Tuning a minibinder against a bacterial DNA glycosylase

The target was a 3-methyladenine DNA glycosylase from Actinomycetes, or possibly one domain of it. The binding site combined a helix near its N-terminus with helices and loops from later in the chain, offering hydrophobic side chains interspersed with acids and histidines.

The target sequence: MASDELLLLRQRPDWPAAVRELRVRAEKHGAAASAAARTYAQVYAGRRGAMVFDVVASRQRRYEQRVLPLVDRWASEHAPGTLAIMATSPPDPVTYGLLASEPRTMRTIARNLVDLANRLGVDEDRACLEWAEDVRALEHAHGLDPVVGAVKGIGPALFAYLRMRCGADALKPDVRVAKGLRALGFRVPGDQHSIMVVARAAAAEIDFDLLTLDQLLWLDGA

The starting design, a helical minibinder of 85 residues: MKSERERLLEALRGLRRFLLEALFAGVPVSSEEGEEAVRELRRFVDEALPPSEARELHKVFDPASGASISSLIGIVDYLIRKLER

Backbone model:
Amino acid sequence: MASDELLLLRQRPDWPAAVRELRVRAEKHGAAASAAARTYAQVYAGRRGAMVFDVVASRQRRYEQRVLPLVDRWASEHAPGTLAIMATSPPDPVTYGLLASEPRTMRTIARNLVDLANRLGVDEDRACLEWAEDVRALEHAHGLDPVVGAVKGIGPALFAYLRMRCGADALKPDVRVAKGLRALGFRVPGDQHSIMVVARAAAAEIDFDLLTLDQLLWLDGA
Amino acid sequence: MKSERERLLEALRGLRRFLLEALFAGVPVSSEEGEEAVRELRRFVDEALPPSEARELHKVFDPASGASISSLIGIVDYLIRKLER
Repeated sequence: MASDELLLLRQRPDWPAAVRELRVRAEKHGAAASAAARTYAQVYAGRRGAMVFDVVASRQRRYEQRVLPLVDRWASEHAPGTLAIMATSPPDPVTYGLLASEPRTMRTIARNLVDLANRLGVDEDRACLEWAEDVRALEHAHGLDPVVGAVKGIGPALFAYLRMRCGADALKPDVRVAKGLRALGFRVPGDQHSIMVVARAAAAEIDFDLLTLDQLLWLDGA
Repeated sequence: MKSERERLLEALRGLRRFLLEALFAGVPVSSEEGEEAVRELRRFVDEALPPSEARELHKVFDPASGASISSLIGIVDYLIRKLER
């Protein structure tokens, strides 16, 4: 059944042409996007502290040039880079060139997720996935989630991004995603919540999950 | 005969559709329409949740807390989930 969001968006005169362009891109690059999506979900298996670093440090930083080298450095210095390790050994902000608040945010999220893992009696990977799936109803009200979303420094984009990295059906509503959708012809309002709504509806039109759509848009002509 | 829970769920889904339309129309939460939606949602919070939990949720509605049409949608979705359990 089509969601209320999809039914509303289908009434827009621009929607059919944008979907057609999305289908053309999916036919050309969908296999590569799907393969990238599978790798994306596996990157932080067993290394959920590194995952939290990735997500928190991703605010207003170039991913490959700034975020990844910092994550790799911390993970190598603190192998295997678990949540338990992040909870006790967050990066020093001066040494890593981070905002002072960012290691505190990383530590808090890691502690909360370790506590969740203990309460559920599961390992860190399972706890992260269960958290990410459980809070789907909060994707537009992240501040109601005491585990991650209510933690200072976490907005809608980072909340969605953490859910993606944990393996849930989510999409980071950033400037890159908005530009990618607009380039296909989608009318996307500027706020992050509208980006998520349009993206989910667009993904539904081509039977993609959000992670695969994200990777399709990332592959910018590849 | 619809239960109180079923009536509340129907009302929440109606409010959700209204809020989604408002979001795409660019209606700010500070508008007359937004303020009415906030008042209605505060009533639903009080009806659906224990007083202590409702008190915490009321804080999210304050414009000083960054309330927006989209955050109201999120609260509606939270209440629907609670009532469906």

All structures and changes in binding described here were computed predictions, not laboratory measurements.

In the binder's first helix, Arg16, Arg17, Leu20, Glu21 and Phe24 faced the target's Asp4, Glu5, Leu8 and Leu9. In its fourth helix, Ser70 met target His193, Tyr78 lay against target Leu138 and Leu144, and Arg81 rested on target Ala137. Binder Leu57, in the third helix, also touched Leu144. A script chose substitutions in the binder, and each candidate was compared with its parent, the best design up to that point.

The first candidate changed Ile75 to Val in the fourth helix, where the isoleucine only grazed target Ala141 and Leu144. Predicted affinity increased greatly, and this became the parent. Val75 kept a light touch on Ala141, while binder Ile73 gained contact with target His140. Removing a single carbon may have let the helix settle better, although these modest contact changes hardly explain so large a gain.

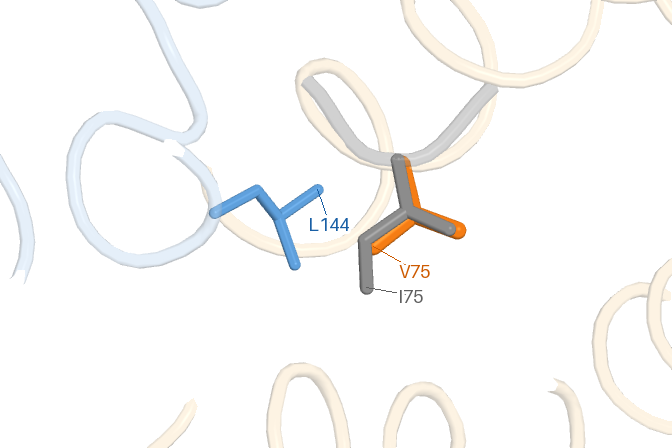
Ile75 to Val is shown near target Leu144, with the old side chain in gray, the new one in orange and the target in blue. Only one of the repeated predictions is pictured each time, with dashes for its possible hydrogen bonds; the description keeps to bonds found in a majority of the models.

Next came Leu23 to Ala together with Phe24 to Tyr, both in the first helix. Leu23 had brushed target Asp191 and Ser194, while Phe24 nestled among target Leu8, Leu9, Arg12, Pro189, Val197 and Val198. The candidate was predicted to bind far more weakly and was dropped. No reliable bound structure emerged. A tyrosine hydroxyl may be costly in such greasy surroundings, but shortening Leu23 could also have contributed.

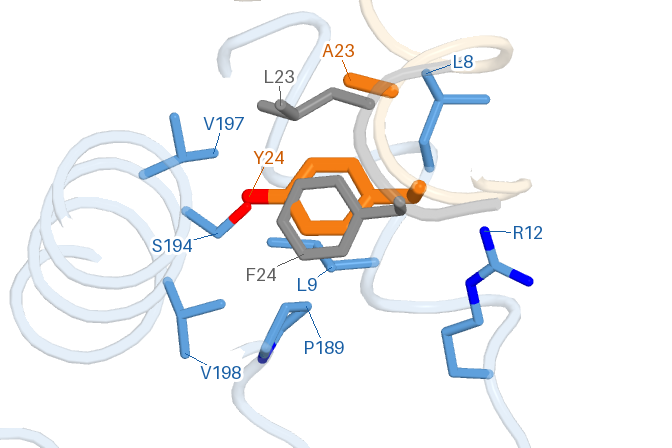
Phe24 to Tyr and Leu23 to Ala are shown with target Leu8, Leu9, Arg12, Pro189, Ser194, Val197 and Val198.

Phe24 to Glu, on its own, replaced the same ring in the same cluster of target residues. This was expected to reduce affinity sharply, so the parent stayed. The binder could not be placed with confidence, probably because a carboxylate gives up the ring's packing and is expensive to pull out of water.

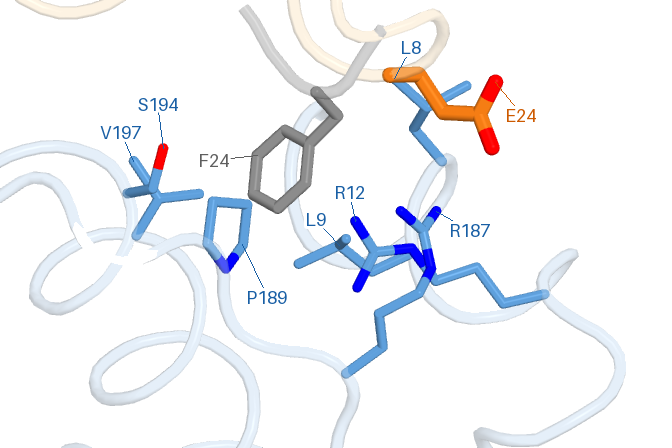
Phe24 to Glu is shown among target residues including Leu8, Leu9, Arg12 and Val197.

Another candidate paired Ser70 to Phe with Ser71 to Ile in the fourth helix. Ser70 had rested on target His193, and Ser71 had no consistent partner. The pair was predicted to strengthen binding and was carried forward. Phe70 spread across target His140, His193, Ser194 and Val197, while Ile71 skimmed His140 and Ala141. Binder Asp77 picked up target Ala137, and binder Phe24 drew away from target Arg12, Pro189 and Val198. An aromatic ring suits flat histidines and a valine, making Phe70 a plausible contributor, though neither substitution was tried alone.

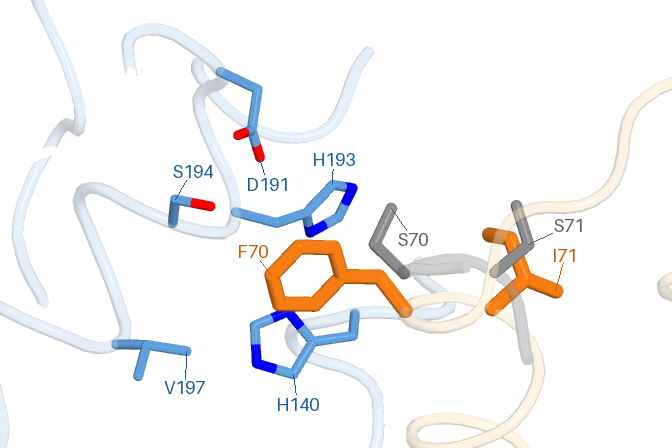
Ser70 to Phe and Ser71 to Ile are shown with target His140, Asp191, His193, Ser194 and Val197.

Phe24 to Asp was then combined with Gly74 to Ser. In this parent, Phe24 lay against target Leu8 and Leu9, and Gly74, in the fourth helix, just reached target Ala137, His140 and Ala141. Predicted affinity fell steeply, and neither change was kept. The binder's position was uncertain. An acid would be a poor partner for leucines, and serine might crowd the close approach at position 74, but their effects could not be separated.

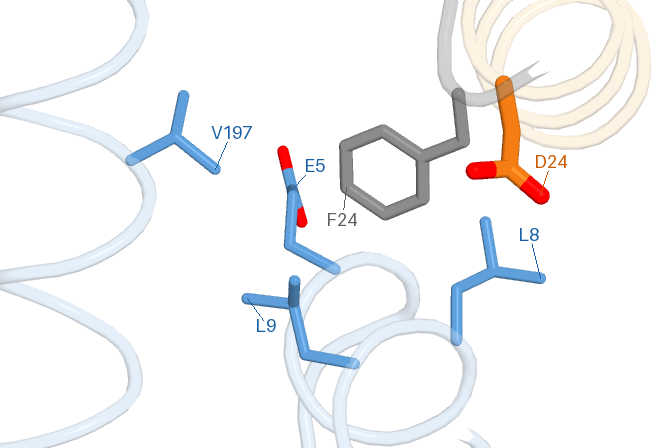
Phe24 to Asp is shown with target Glu5, Leu8, Leu9 and Val197.

The next candidate carried Leu57 to Glu and Arg81 to Ala. Leu57 had touched target Leu144, while Arg81 lay along target Asp134 and Ala137 and formed a salt bridge with the aspartate. It was inferior by the computed score and was set aside. Glu57 still reached Leu144, but Ala81 merely grazed Ala137. Losing the salt bridge and putting a charge beside a leucine may have outweighed a new contact between binder Leu20 and target Leu8.

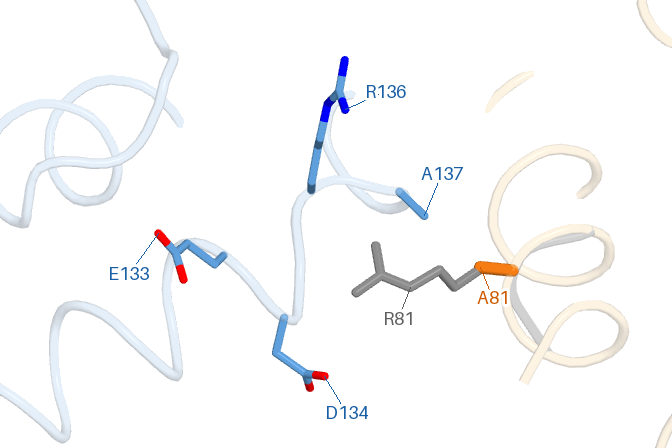
Arg81 to Ala is shown with target Glu133, Asp134, Arg136 and Ala137.

Arg17 to Glu came with Phe24 to Leu. The arginine had formed a salt bridge with target Asp4, and the ring sat on target Leu8 and Leu9. Together the substitutions were predicted to weaken binding greatly, leaving the parent in place. There was no dependable model of the complex. Reversing the charge probably turned attraction to Asp4 into repulsion, and leucine may have covered less surface than the ring.

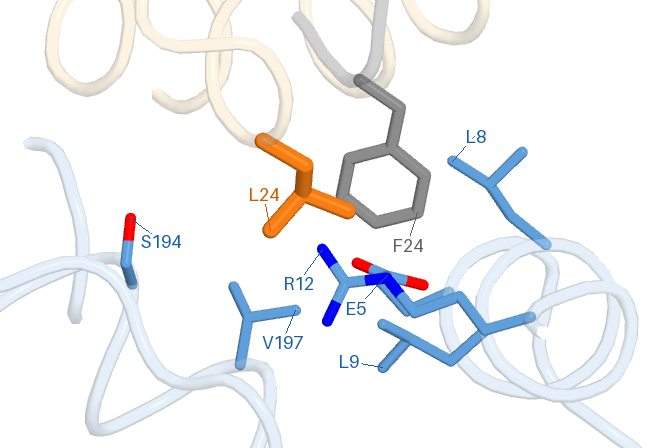
Phe24 to Leu is shown among target residues including Glu5, Leu8, Leu9 and Val197.

Phe24 to Met put a flexible hydrophobic chain where the ring met target Leu8 and Leu9. Predicted affinity decreased, and phenylalanine was retained. Met24 held on to Leu9 alone, and binder Phe70 lost target Val197. Elsewhere, binder Leu20 gained target Leu8, and binder Arg85 formed a salt bridge with target Asp134. Being hydrophobic was apparently not enough at position 24, where a broad, rigid shape seemed to help.

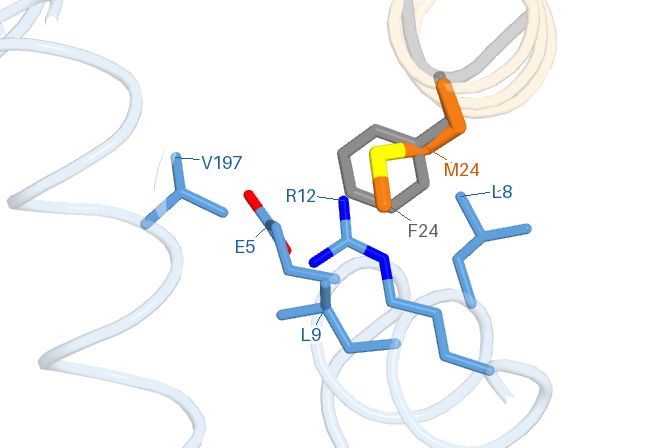
Phe24 to Met is shown with target Glu5, Leu8, Leu9, Arg12 and Val197.

Phe70 to Asp replaced the ring spanning target His140, His193, Ser194 and Val197. The candidate was expected to have much lower affinity and was discarded. Its placement on the target was unreliable. Aspartate can pair with histidine, but this patch seemed to prefer broad nonpolar coverage that a short acid cannot supply.

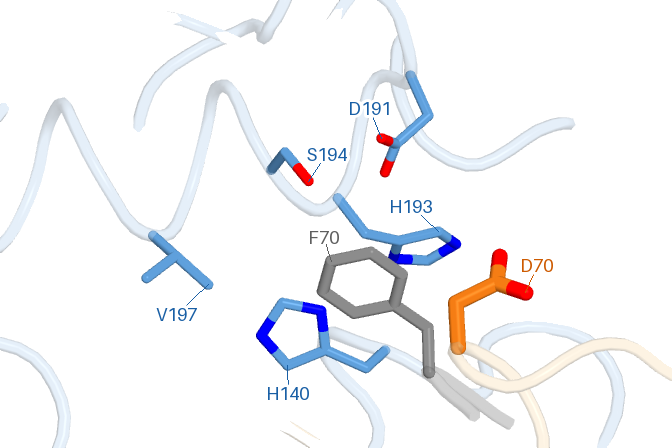
Phe70 to Asp is shown with target His140, Asp191, His193, Ser194 and Val197.

In the first helix, Leu20 to Arg changed a residue lying against target Asp4 and Glu5. It was predicted to weaken binding severely and was not adopted. No convincing bound arrangement was found. Although a positive charge looks attractive beside acids, there may have been too little room for a long side chain that needs to stay hydrated.

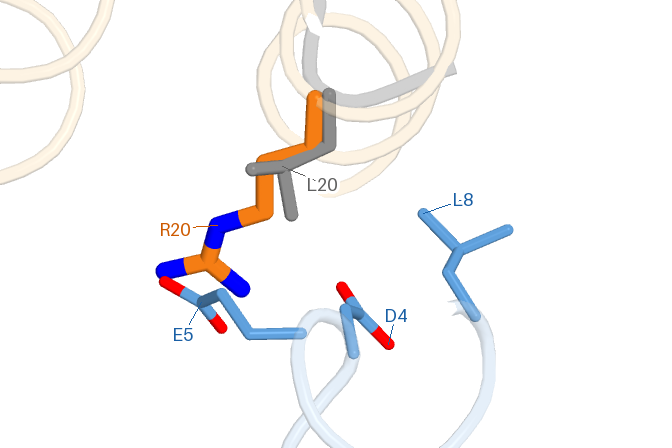
Leu20 to Arg is shown overlaid on the parent's pose, with target Asp4, Glu5 and Leu8.

One position along, Glu21 to Phe replaced a side chain that leaned on target Leu8. Predicted affinity dropped a long way, and the parent stood. Phe21 made only glancing contact with Leu8, and the salt bridge from binder Arg17 to target Asp4 disappeared. Glutamate's flexible carbon stem may have fitted against the leucine in a way the stiff ring could not.

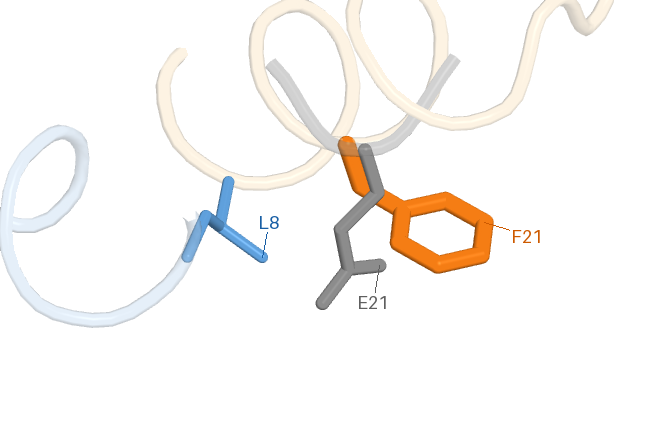
Glu21 to Phe is shown beside target Leu8.

Phe24 to Trp was tried alongside Asp77 to Glu. Phe24 had contacted target Leu8 and Leu9, and Asp77, in the fourth helix, touched target Ala137. This candidate was far inferior by the computed score and went no further. It gave no trustworthy contacts to inspect. Both substitutions added bulk while keeping similar chemistry, so crowding at either position is a possible cause.

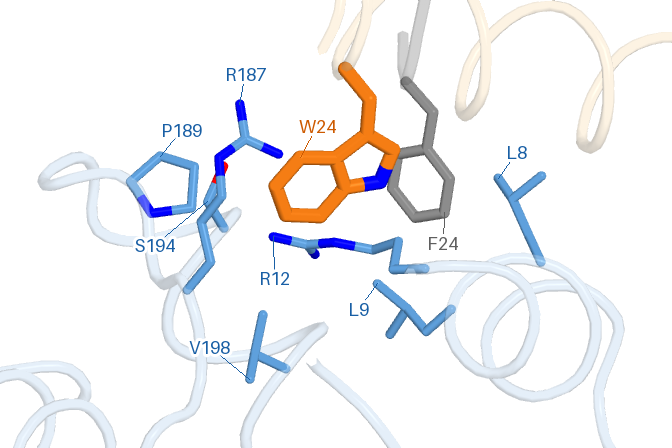
Phe24 to Trp is shown among target residues including Leu8, Leu9, Arg12, Pro189 and Val198.

Leu20 to Ala was paired with Glu33 to Ala. Leu20 lay against target Asp4 and Glu5, whereas Glu33, in the second helix, had no lasting target contact. The combination was expected to enhance affinity and became the parent. Ala20 only brushed target Asp4 and Leu8, but binder Arg16 gained a salt bridge to Asp4, binder Phe24 reached target Glu5, and the binder's terminal Arg85 paired with target Asp134. A smaller residue at position 20 may have let its neighbors approach the acids, though a contribution from Ala33 cannot be excluded.

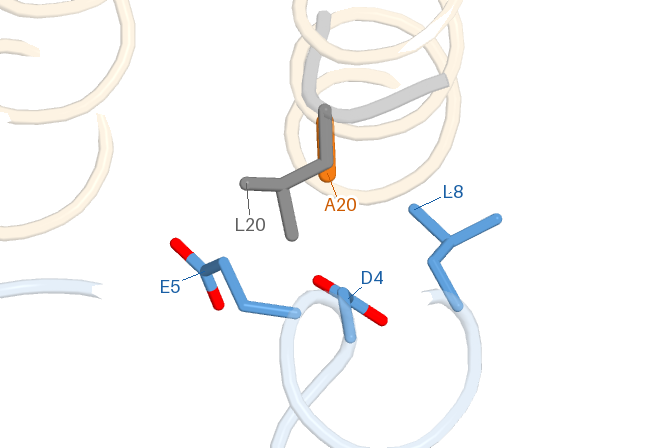
Leu20 to Ala is shown with target Asp4, Glu5 and Leu8.

Arg16 to Asn and Ile71 to Val followed. Arg16 had formed salt bridges with target Asp4 and Glu5, while Ile71 lightly touched target His140 and Ala141. The candidate was predicted to bind much more weakly and was passed over. The complex could not be modelled confidently. A short, neutral asparagine cannot make those salt bridges, which offers a likely explanation, but the valine's share remained unknown.

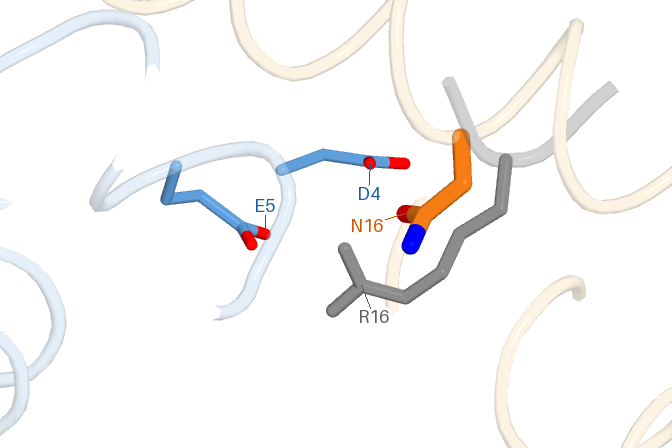
Arg16 to Asn is shown with target Asp4 and Glu5.

Gly74 to Gln was introduced with Arg85 to Leu. The glycine had skimmed target Ala137 and Ala141, and the arginine held a salt bridge to target Asp134. Predicted affinity decreased greatly, so the parent was kept. Gln74 hydrogen-bonded to the backbone of target Ala137, Glu139 and His140 and pressed against Leu138 and His140, while binder Ile71 settled on target Ala141. However, Leu85 had no stable partner, binder Leu57 lost target Leu144, and binder Tyr78 lost target Leu138. The glutamine may have acted as a wedge, its new bonds failing to repay the lost packing and salt bridge.

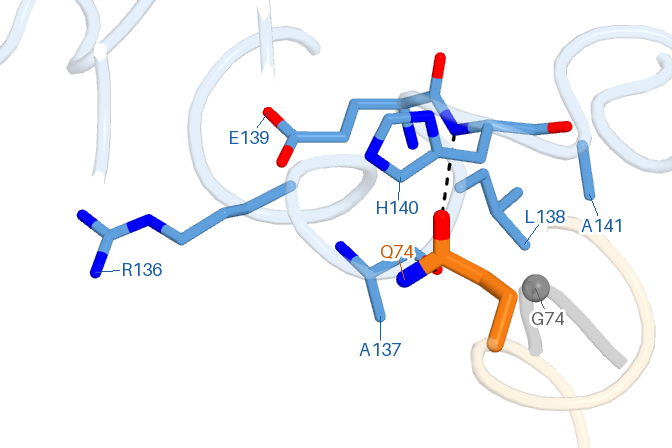
Gly74 to Gln is shown with the target stretch from Arg136 to Ala141.

Phe24 to Met was tried again, now in a parent whose ring touched target Glu5, Leu8 and Leu9. The substitution was expected to reduce affinity and was not kept. Met24 reached the same residues, so the contacts alone did not explain the loss. A flexible chain may simply pay more to be held still than a ring does.

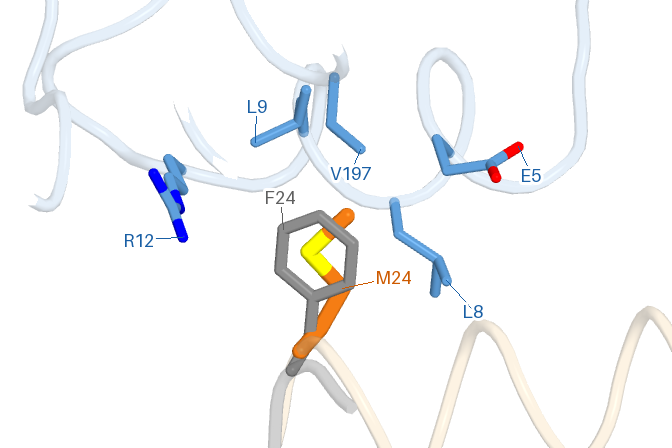
Phe24 to Met is shown near target Glu5, Leu8, Leu9, Arg12 and Val197.

Phe18 to Tyr and Phe44 to Leu altered the first and second helices at positions with no regular target contact. Predicted affinity was essentially unchanged, and the parent remained. Neither new residue engaged the target, and the binder's fold apparently tolerated the pair.

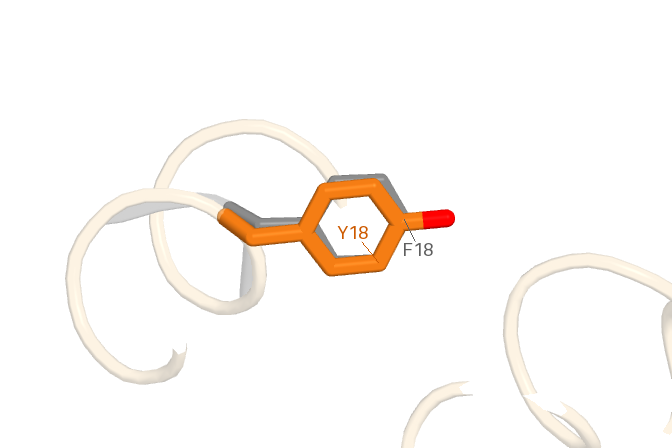
Phe18 to Tyr is shown with no target residue close enough to be drawn.

Ala20 to Glu changed the small residue that grazed target Asp4 and Leu8. It was predicted to weaken binding greatly and was rejected. The binder had no well-defined position on the target. Repulsion from the nearby target acids may have played a part, but arginine had also fared badly here, suggesting that a long side chain of either charge fitted poorly.

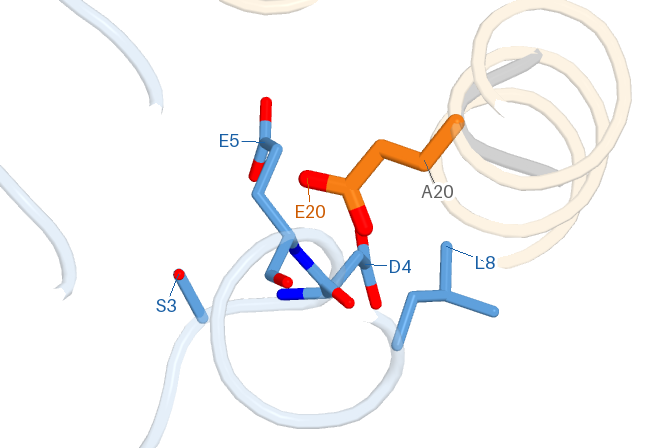
Ala20 to Glu is shown overlaid on the parent's pose, with target Ser3, Asp4, Glu5 and Leu8.

The best design overall therefore carried Leu20 to Ala, Glu33 to Ala, Ser70 to Phe, Ser71 to Ile and Ile75 to Val. It was predicted to bind far more tightly than the starting design, with a confidently modelled interface.

Its sequence: MKSERERLLEALRGLRRFLAEALFAGVPVSSEAGEEAVRELRRFVDEALPPSEARELHKVFDPASGASIFILIGVVDYLIRKLER

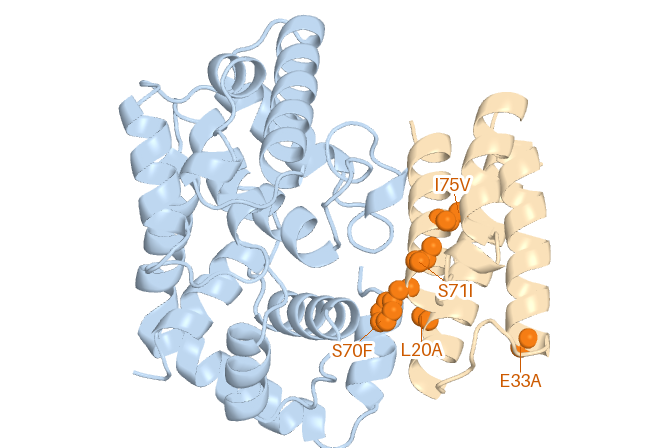
The whole final complex is shown with the target in pale blue, the binder in pale orange and the side chains that differ from the start as orange spheres.

Against this target, the predictions favored aromatic rings on the nonpolar patches and arginines beside the acids. Binder Phe24 covered target Leu8 and Leu9, and no candidate replacing it matched its parent. Binder Phe70 covered the target's His140, His193 and Val197, while binder Leu57 and Tyr78 supplied packing around target Leu144. Binder Arg16 and Arg17 faced the target's acidic Asp4 and Glu5, binder Glu21 leaned on target Leu8, and binder Arg81 and Arg85 paired with target Asp134. The support for those arginines came from their contacts and from candidates with paired substitutions, so it is less direct.

The predictions also favored small side chains where the binder's helices approached the target: alanine at 20, valine over isoleucine at 75 and, more tentatively, glycine at 74. They argued against acids in place of Phe24 or Phe70, long charged residues at 20, phenylalanine at 21, and new contacts gained at the expense of existing packing and salt bridges.